# Mutations in a minibinder against a GNAT-family N-acetylglutamate synthase

The target is a GNAT-family N-acetylglutamate synthase from Hyphomicrobiales, possibly a single domain of the enzyme.

Target sequence: MPDSIVLRQAAASDRDALVAMQRAAYEPNRTIIGGTPTPLSWDYDAVLDEWEVWLAEDEAGLCGALILEARPDELYIQSVAVAPAAKGRGVGNRLLAYDERRALQTSRDRLTLTANALMTFNIDWYGRKGFVVYEIEMIGQRRRVHMAKALHASALPPP

Starting binder sequence: SEESKAEEMLDVAAEVIAEEQGIDHDSLSDEEKRELVNEYIANGGSYLEVVIEAQARIQERRRRQ

Computed backbone of the complex, before any changes:
């Protein structure tokens, strides 16, 4: 049974594969939000240099990515991406569980993120995972939704 | 703080849902409020719509202070 998804930290040599996967995962969001999804505007050399990038892989290859920014009191989720071909296999849940472990491993007791309000499926998914909205920010005609999840070591699933 | 904002938002979001369902929000513990919100989302309710309304209430209450 492919409970065969493995996470590893990305290296600089992974940049092109990461960009391709991020493009495939985020391109459908363009029509939902009416603009360029933020991860499609990034300089991925800088991303790999400045942020933690974790890759999820299975027998078919790269199936997801988690991009994290460590902040003084929180671990900020810059991106949780699942390759379109891997959707429906729990890859997102695996990435988020790993994110929770990384926060605790780095002495942070909460996860935070920002989502475009038009991504209602994502906001509802984070809500089901225990994230709470703490602010909705207006930027021009756009709404950004700020969410946080408090963490305890006993809340992590077994490896 | 983000934590105190989250607690206030959760409280008022639970209030919004409780009103829709005819539940006395004041009788709910913090854990019961969390459960109410989680169950609402699990049953197909829109979390975003609830928190937009909750934030509007919070802002209105602050204007009156």
């Amino acid at each position: 049974m492919p409970d065969s998804i493995v996470l590893r930290q990305a290296a600089a040599s992974d940049r092109d594969a990461l960009v391709a996967m991020q493009r495939a995962a985020y391109e459908p969001n363009r029509t939902i939000i009416g603009g360029t999804p933020t991860p499609l505007s990034w300089d991925y050399d800088a991303v790999l240099d400045e942020w933690e990038v974790w890759l999820a892989e299975d027998e078919a290859g790269l199936c997801g990515a988690l991009i994290l920014e460590a902040r003084p009191d929180e671990l900020y989720i810059q991106s949780v991406a699942v390759a379109p071909a891997a959707k429906g296999r729990g890859v997102g849940n695996r990435l988020l569980a790993y994110d929770e472990r990384r926060a605790l491993q780095t002495s942070r007791d909460r996860l935070t993120l920002t989502a475009n309000a038009l991504m209602t499926f994502n906001i509802d998914w984070y809500g089901r995972k225990g994230f709470v909205v703490y602010e909705i920010e207006m930027i021009g005609q756009r709404r950004r939704v700020h969410m946080a999840k408090a963490l305890h070591a006993s809340a992590l699933p077994p490896p | 703080s983000e934590e105190s904002k989250a607690e206030e938002m959760l409280d008022v979001a639970a209030e919004v849902i409780a009103e829709e369902q005819g539940i006395d929000h004041d009788s709910l513990s913090d854990e019961e409020k969390r459960e109410l919100v989680n169950e609402y989302i699990a049953n197909g309710g829109s979390y975003l719509e609830v928190v937009i309304e909750a934030q509007a209430r919070i802002q209105e209450r602050r204007r009156r202070q």

All structures and changes in binding described here are computational predictions, and none has been measured.

## K5L/Q55A

The K5L/Q55A mutant greatly underperforms the starting design in silico. In that design, the first incumbent, K5 on binder helix 1 lies against target Y134 and forms a salt bridge with E135. Q55, on helix 3, touches target I136 and hydrogen-bonds to its backbone. Neither replacement can make these polar interactions, and the mutant has no reliable pose. Either loss could be responsible.

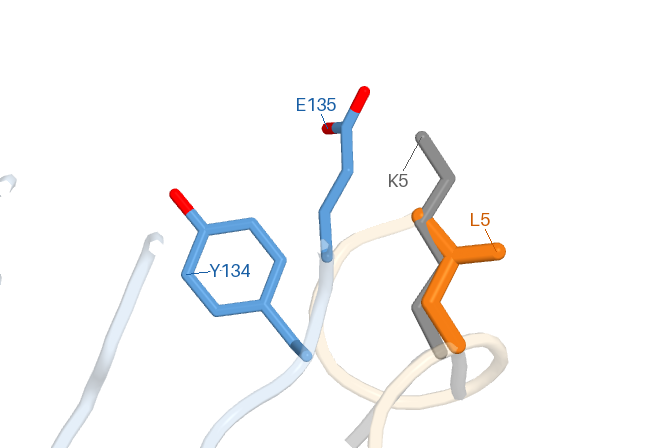
Binder mutation K5L beside target Y134 and E135, with the old side chain gray, the new one orange and target residues blue. Dashes in these pictures mark polar contacts in a single prediction; the text counts only contacts that most of the models share.

## Y47F

Y47F is far inferior to the incumbent by the score. Y47, on binder helix 3, rests against target G127, V133 and M147, makes a backbone hydrogen bond with D124, and bonds to the backbone of V133. Phenylalanine keeps the ring and lacks only the hydroxyl, yet no dependable pose remains. The hydroxyl's bond to the target strand therefore probably anchors the binder.

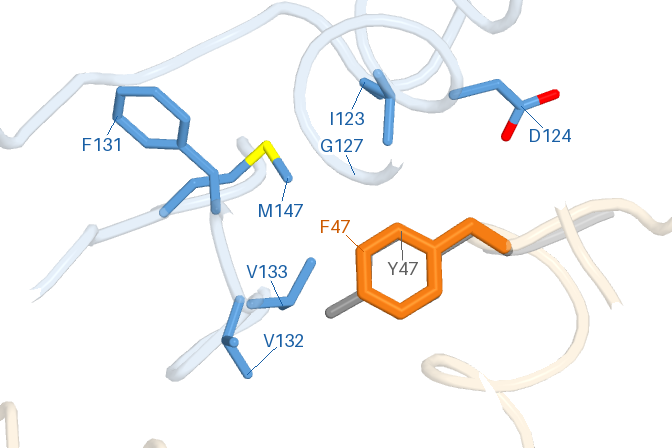
Y47F among target I123, D124, G127, F131, V132, V133 and M147.

## M9A/I41L

Pairing M9A with I41L gives a mutant that underperforms by a wide margin in silico. M9, on binder helix 1, covers target V133 and Y134, while I41, on helix 2, meets D124, G127 and R128 of a target helix. Alanine removes nonpolar surface and leucine moves a branch point, so both could loosen the fit. The complex cannot be placed with confidence, and the two effects are inseparable.

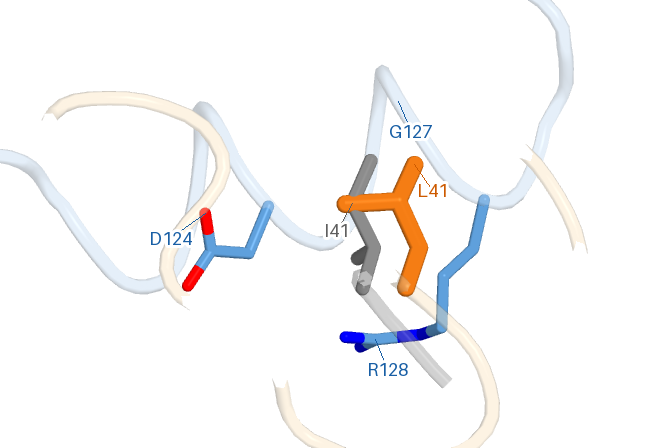
I41L beside target D124, G127 and R128.

## Y47R

Y47R is inferior by the score. The binder adopts a different pose, in which the arginine touches target E135 and makes none of the tyrosine's contacts. A flexible, charged side chain appears to be a poor substitute for a rigid ring tipped with a hydroxyl.

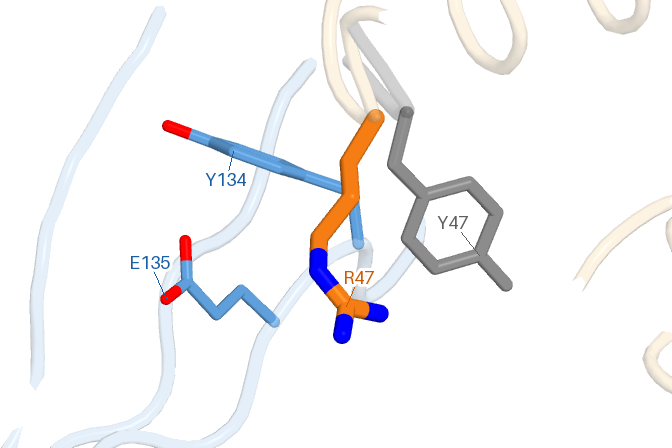
Y47R near target Y134 and E135, with the old binder laid onto the new pose.

## K5E/A6V

In silico, K5E/A6V underperforms the incumbent. Binder E5 still lies against target Y134, but the salt bridge to E135 gives way to two negative charges in close proximity. Also on helix 1, A6 only grazes target V132, V133 and Y134, whereas V6 presses against V132 and Y134. Repulsion is a plausible cause, although the valine may contribute.

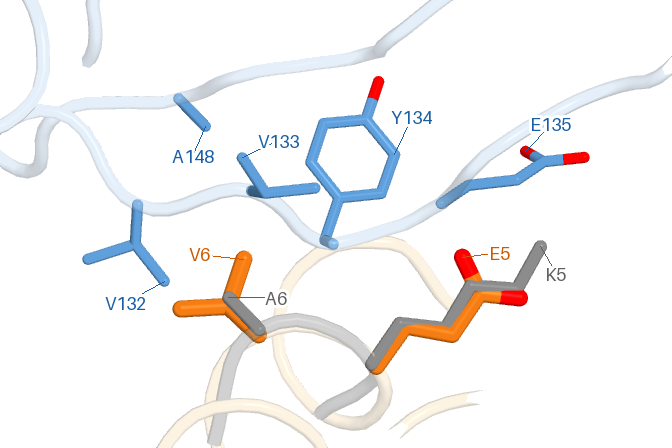
K5E and A6V facing target V132, V133, Y134, E135 and A148.

## I52N/Q55P

The score ranks I52N/Q55P as greatly inferior. In the incumbent, I52 on binder helix 3 contacts target I136 and R143, and Q55 bonds to the I136 backbone. Asparagine puts a polar group in a hydrophobic contact, while proline removes the bonding amide and tends to disrupt helices. Either could explain the absence of a trustworthy pose.

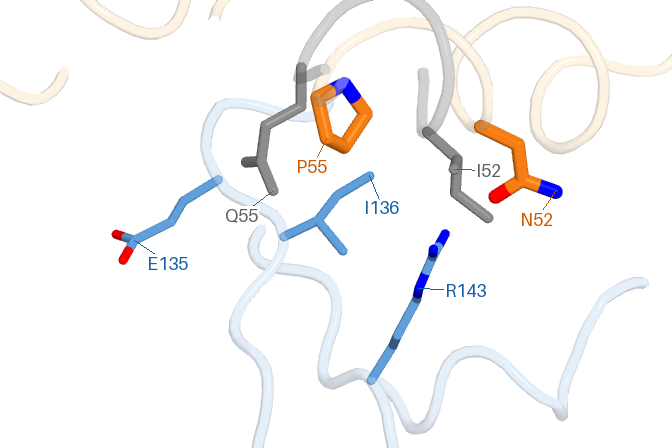
I52N and Q55P near target E135, I136 and R143.

## V51Y

V51Y underperforms in silico. V51, on binder helix 3, sits against target V133 and I136, and the tyrosine meets V132 and V133 instead. Elsewhere, binder E2 loses its hydrogen bond to target Y134, I41 leaves G127, and Y47 loses its bond to the V133 backbone. Such scattered losses suggest that the large ring wedges the proteins apart.

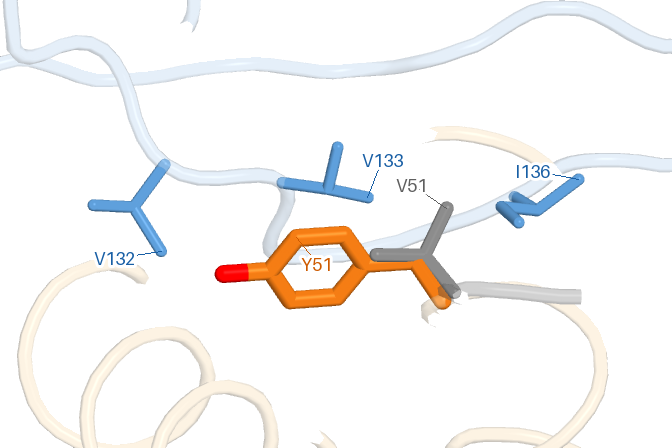
V51Y beside target V132, V133 and I136.

## K5F

By the score, K5F is far inferior. It replaces the binder lysine that contacts target Y134 and pairs with E135, and no convincing pose results. A rigid ring may fit this site poorly, and it offers nothing to the neighboring carboxylate.

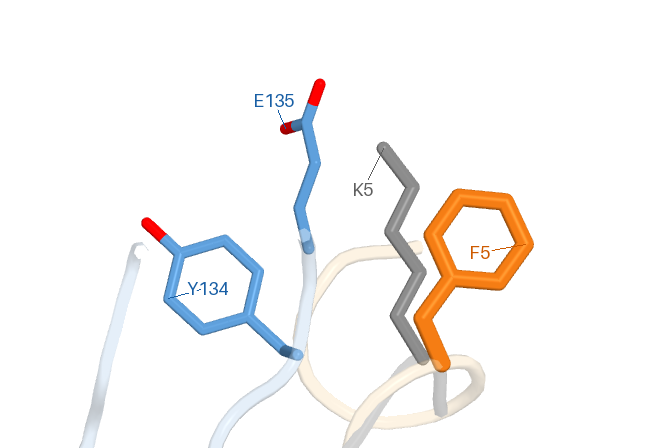
K5F beside target Y134 and E135.

## E2F

E2F performs on a par with the incumbent in silico and is not retained. E2, on binder helix 1, forms a salt bridge with target R110 and both touches and hydrogen-bonds to Y134, but lies near the like-charged E74. Phenylalanine instead rests on R110, Y134 and A148, while binder Y47 gains contact with target V132. Nonpolar contact and relief from repulsion seem to balance the lost polar bonds.

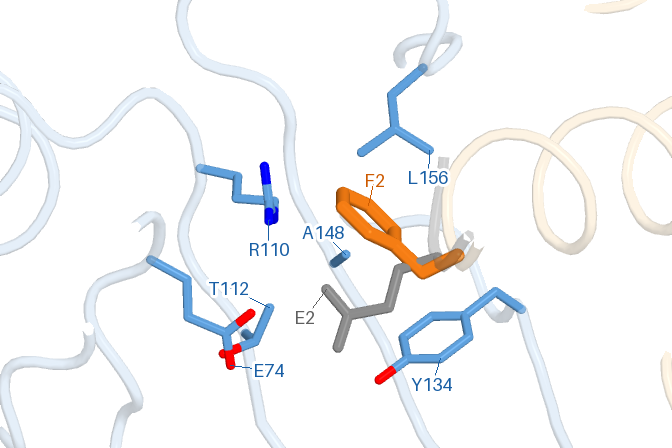
E2F among target E74, R110, T112, Y134, A148 and L156.

## A6Y

A6Y underperforms heavily in silico. Where the binder alanine brushes target V132, V133 and Y134, the tyrosine reaches V132 and A148. These contacts do not explain so large a decline, though the position may lie too near the strand to accommodate a ring.

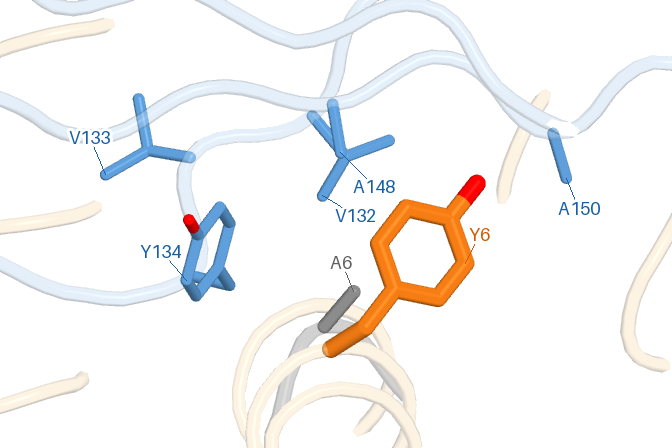
A6Y near target V132, V133, Y134, A148 and A150.

## A56E

A56E leaves the score essentially unchanged and is set aside. Neither residue at this position on binder helix 3 makes persistent contact with the target, so the added charge presumably has no partner.

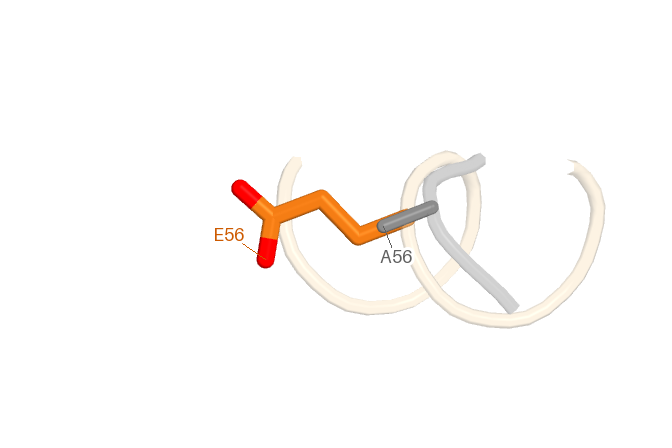
A56E, with no target residue close enough to be drawn.

## V51A

V51A outperforms the starting design in silico and becomes the incumbent. The binder alanine keeps valine's contact with target V133 and gives up the one with I136. Taken with V51Y, this suggests that space is tight and that a small side chain lets helix 3 settle against the strand. Alanine also favors helices more than valine does.

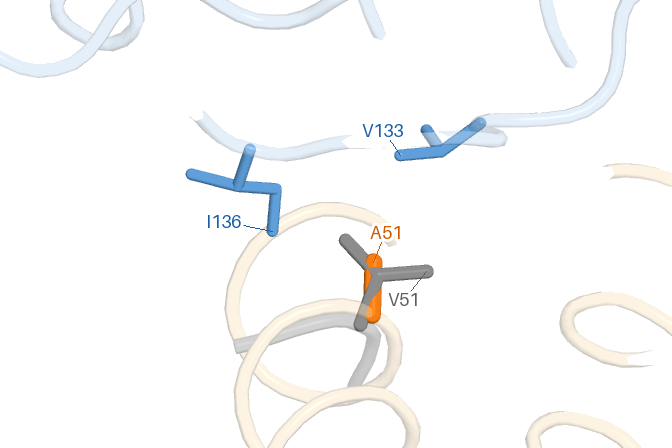
V51A beside target V133 and I136.

## S4E

Added to the V51A incumbent, S4E makes no appreciable difference to the score and is dropped. This position on binder helix 1 has no lasting target contact as either serine or glutamate.

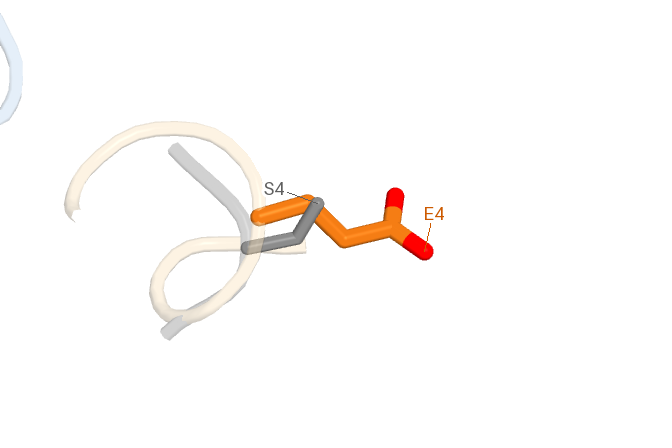
S4E, with no target residue near enough to appear.

## K5F/M9A

K5F/M9A is inferior to the incumbent by the score. Both new binder residues touch target Y134, but F5 lacks the salt bridge to E135 and A9 no longer reaches V133. The hydrogen bonds from binder E2 to target Y134 and from Q55 to the I136 backbone also disappear. Each mutation has featured in an earlier unfavorable mutant, and their shares here are unresolved.

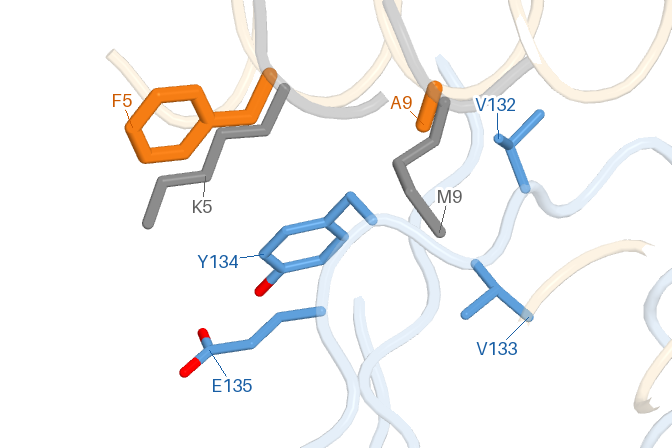
K5F and M9A facing target V132, V133, Y134 and E135.

## E2I/K5M

The E2I/K5M mutant is superior by the score and becomes the incumbent, retaining V51A. Binder I2 lies against target R110 and Y134, giving up glutamate's polar bonds along with its proximity to E74. Binder M5 contacts target Y134 and E135 without a salt bridge. Flexible nonpolar contact around the Y134 ring apparently serves better than the two original charges, although neither mutation can be credited alone.

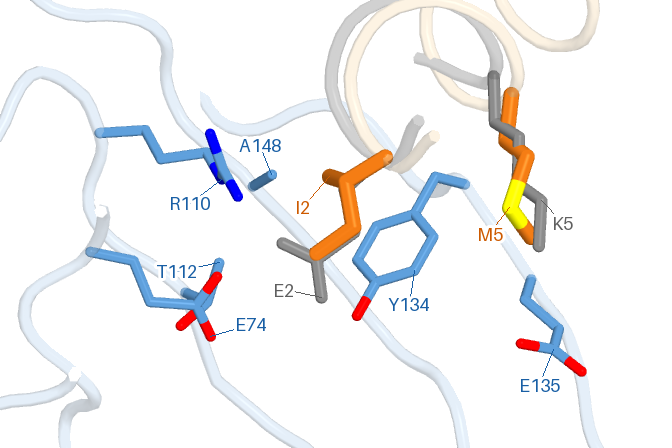
E2I and K5M among target E74, R110, T112, Y134, E135 and A148.

## I52V

I52V roughly matches the incumbent in silico, so isoleucine stays. The shorter binder side chain maintains contact with target I136 and loses R143, which suggests that the latter contact adds little.

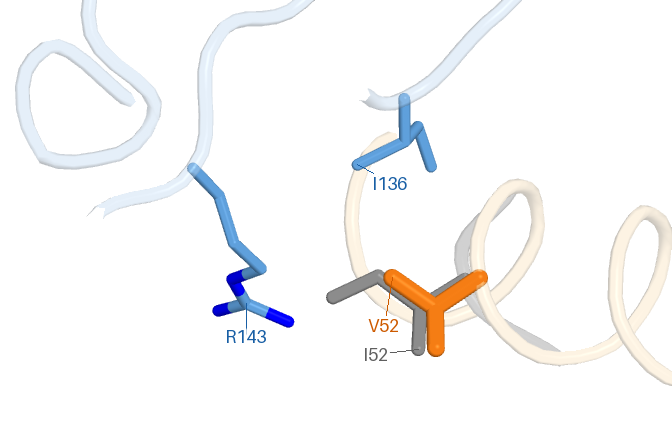
I52V beside target I136 and R143.

## M5N

The score scarcely distinguishes M5N from the incumbent, and methionine is kept. Binder M5 contacts target Y134 and E135, whereas asparagine only skims Y134. Close contact at position 5 thus seems dispensable in this background, and the earlier gain may owe little to methionine's packing.

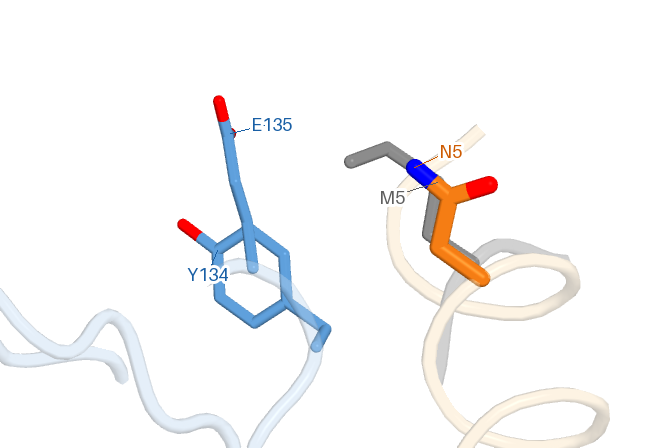
M5N beside target Y134 and E135.

## M5R/A51I

M5R/A51I markedly underperforms the incumbent in silico. Binder R5 touches target Y134 and restores a salt bridge to E135, while I51 meets V133 and regains I136. However, binder M9 loses target Y134, Y47 loses I123, and I52 loses R143. Crowding at position 51 would agree with the other mutants there, but a penalty from arginine cannot be excluded.

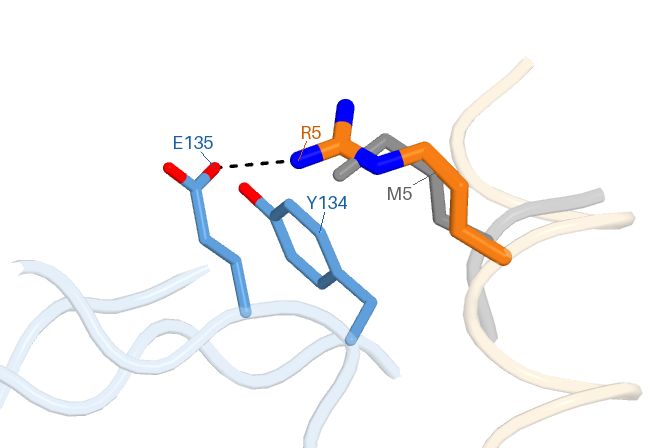
M5R beside target Y134 and E135.

## N38I

N38I outperforms the incumbent in silico and replaces it. N38, on binder helix 2, makes only glancing contact with target G127. Isoleucine lies against R128, probably along the aliphatic part of that side chain, extending the patch already occupied by binder I41.

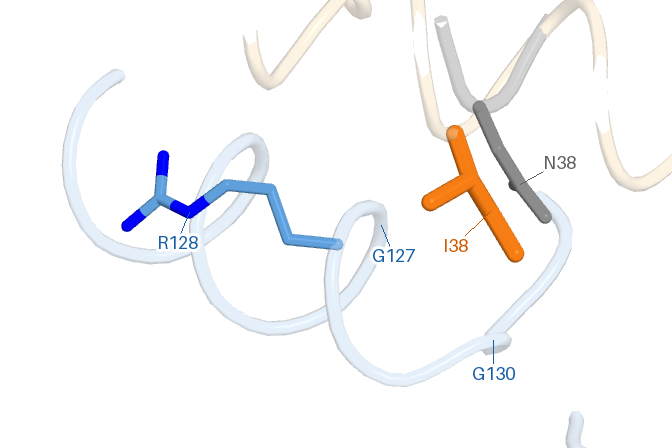
N38I near target G127, R128 and G130.

## The E2I/K5M/N38I/V51A design

The best design overall carries E2I/K5M/N38I/V51A. It is far superior to the starting design by the score, and its interface is predicted with confidence.

Final binder sequence: SIESMAEEMLDVAAEVIAEEQGIDHDSLSDEEKRELVIEYIANGGSYLEVAIEAQARIQERRRRQ

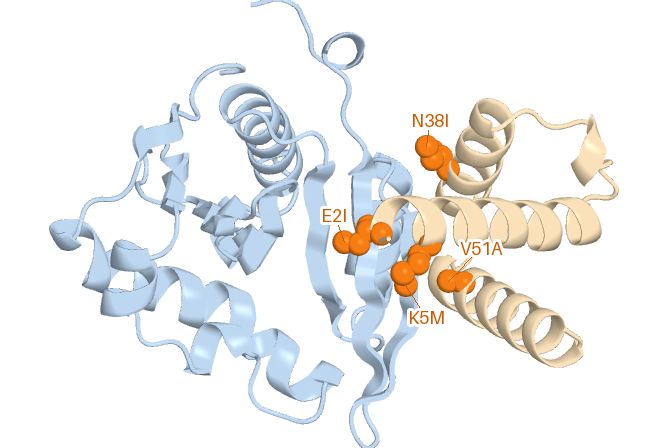
The final complex, with the target pale blue, the binder pale orange and side chains that differ from the start as orange spheres.

The predictions favor a binder that covers the target segment from V132 to I136 and the adjacent helix with mainly nonpolar side chains, secured by hydrogen bonds to the strand's backbone. Binder position 47 needs tyrosine, which bonds to target V133 and contacts I123, G127, V132 and M147. Glutamine at 55 supplies another backbone bond, to target I136, though it is never mutated alone.

On binder helix 1, the favored arrangement places I2 against target R110 and Y134, M5 against Y134 and E135, M9 against V133 and Y134, and L10 against V132. Position 5 also tolerates asparagine, and the starting salt bridges are dispensable. On helix 2, isoleucines at 38 and 41 cover target R128. On helix 3, L48 meets target A117, position 51 prefers alanine against V133, and position 52 accepts isoleucine or valine against I136.

The predictions disfavor replacing binder Y47, even with phenylalanine, and placing aromatic rings at binder positions 5, 6 or 51. A negative charge facing target E135 is also suspect, while glutamate at the non-contacting binder positions 4 and 56 brings no computed benefit.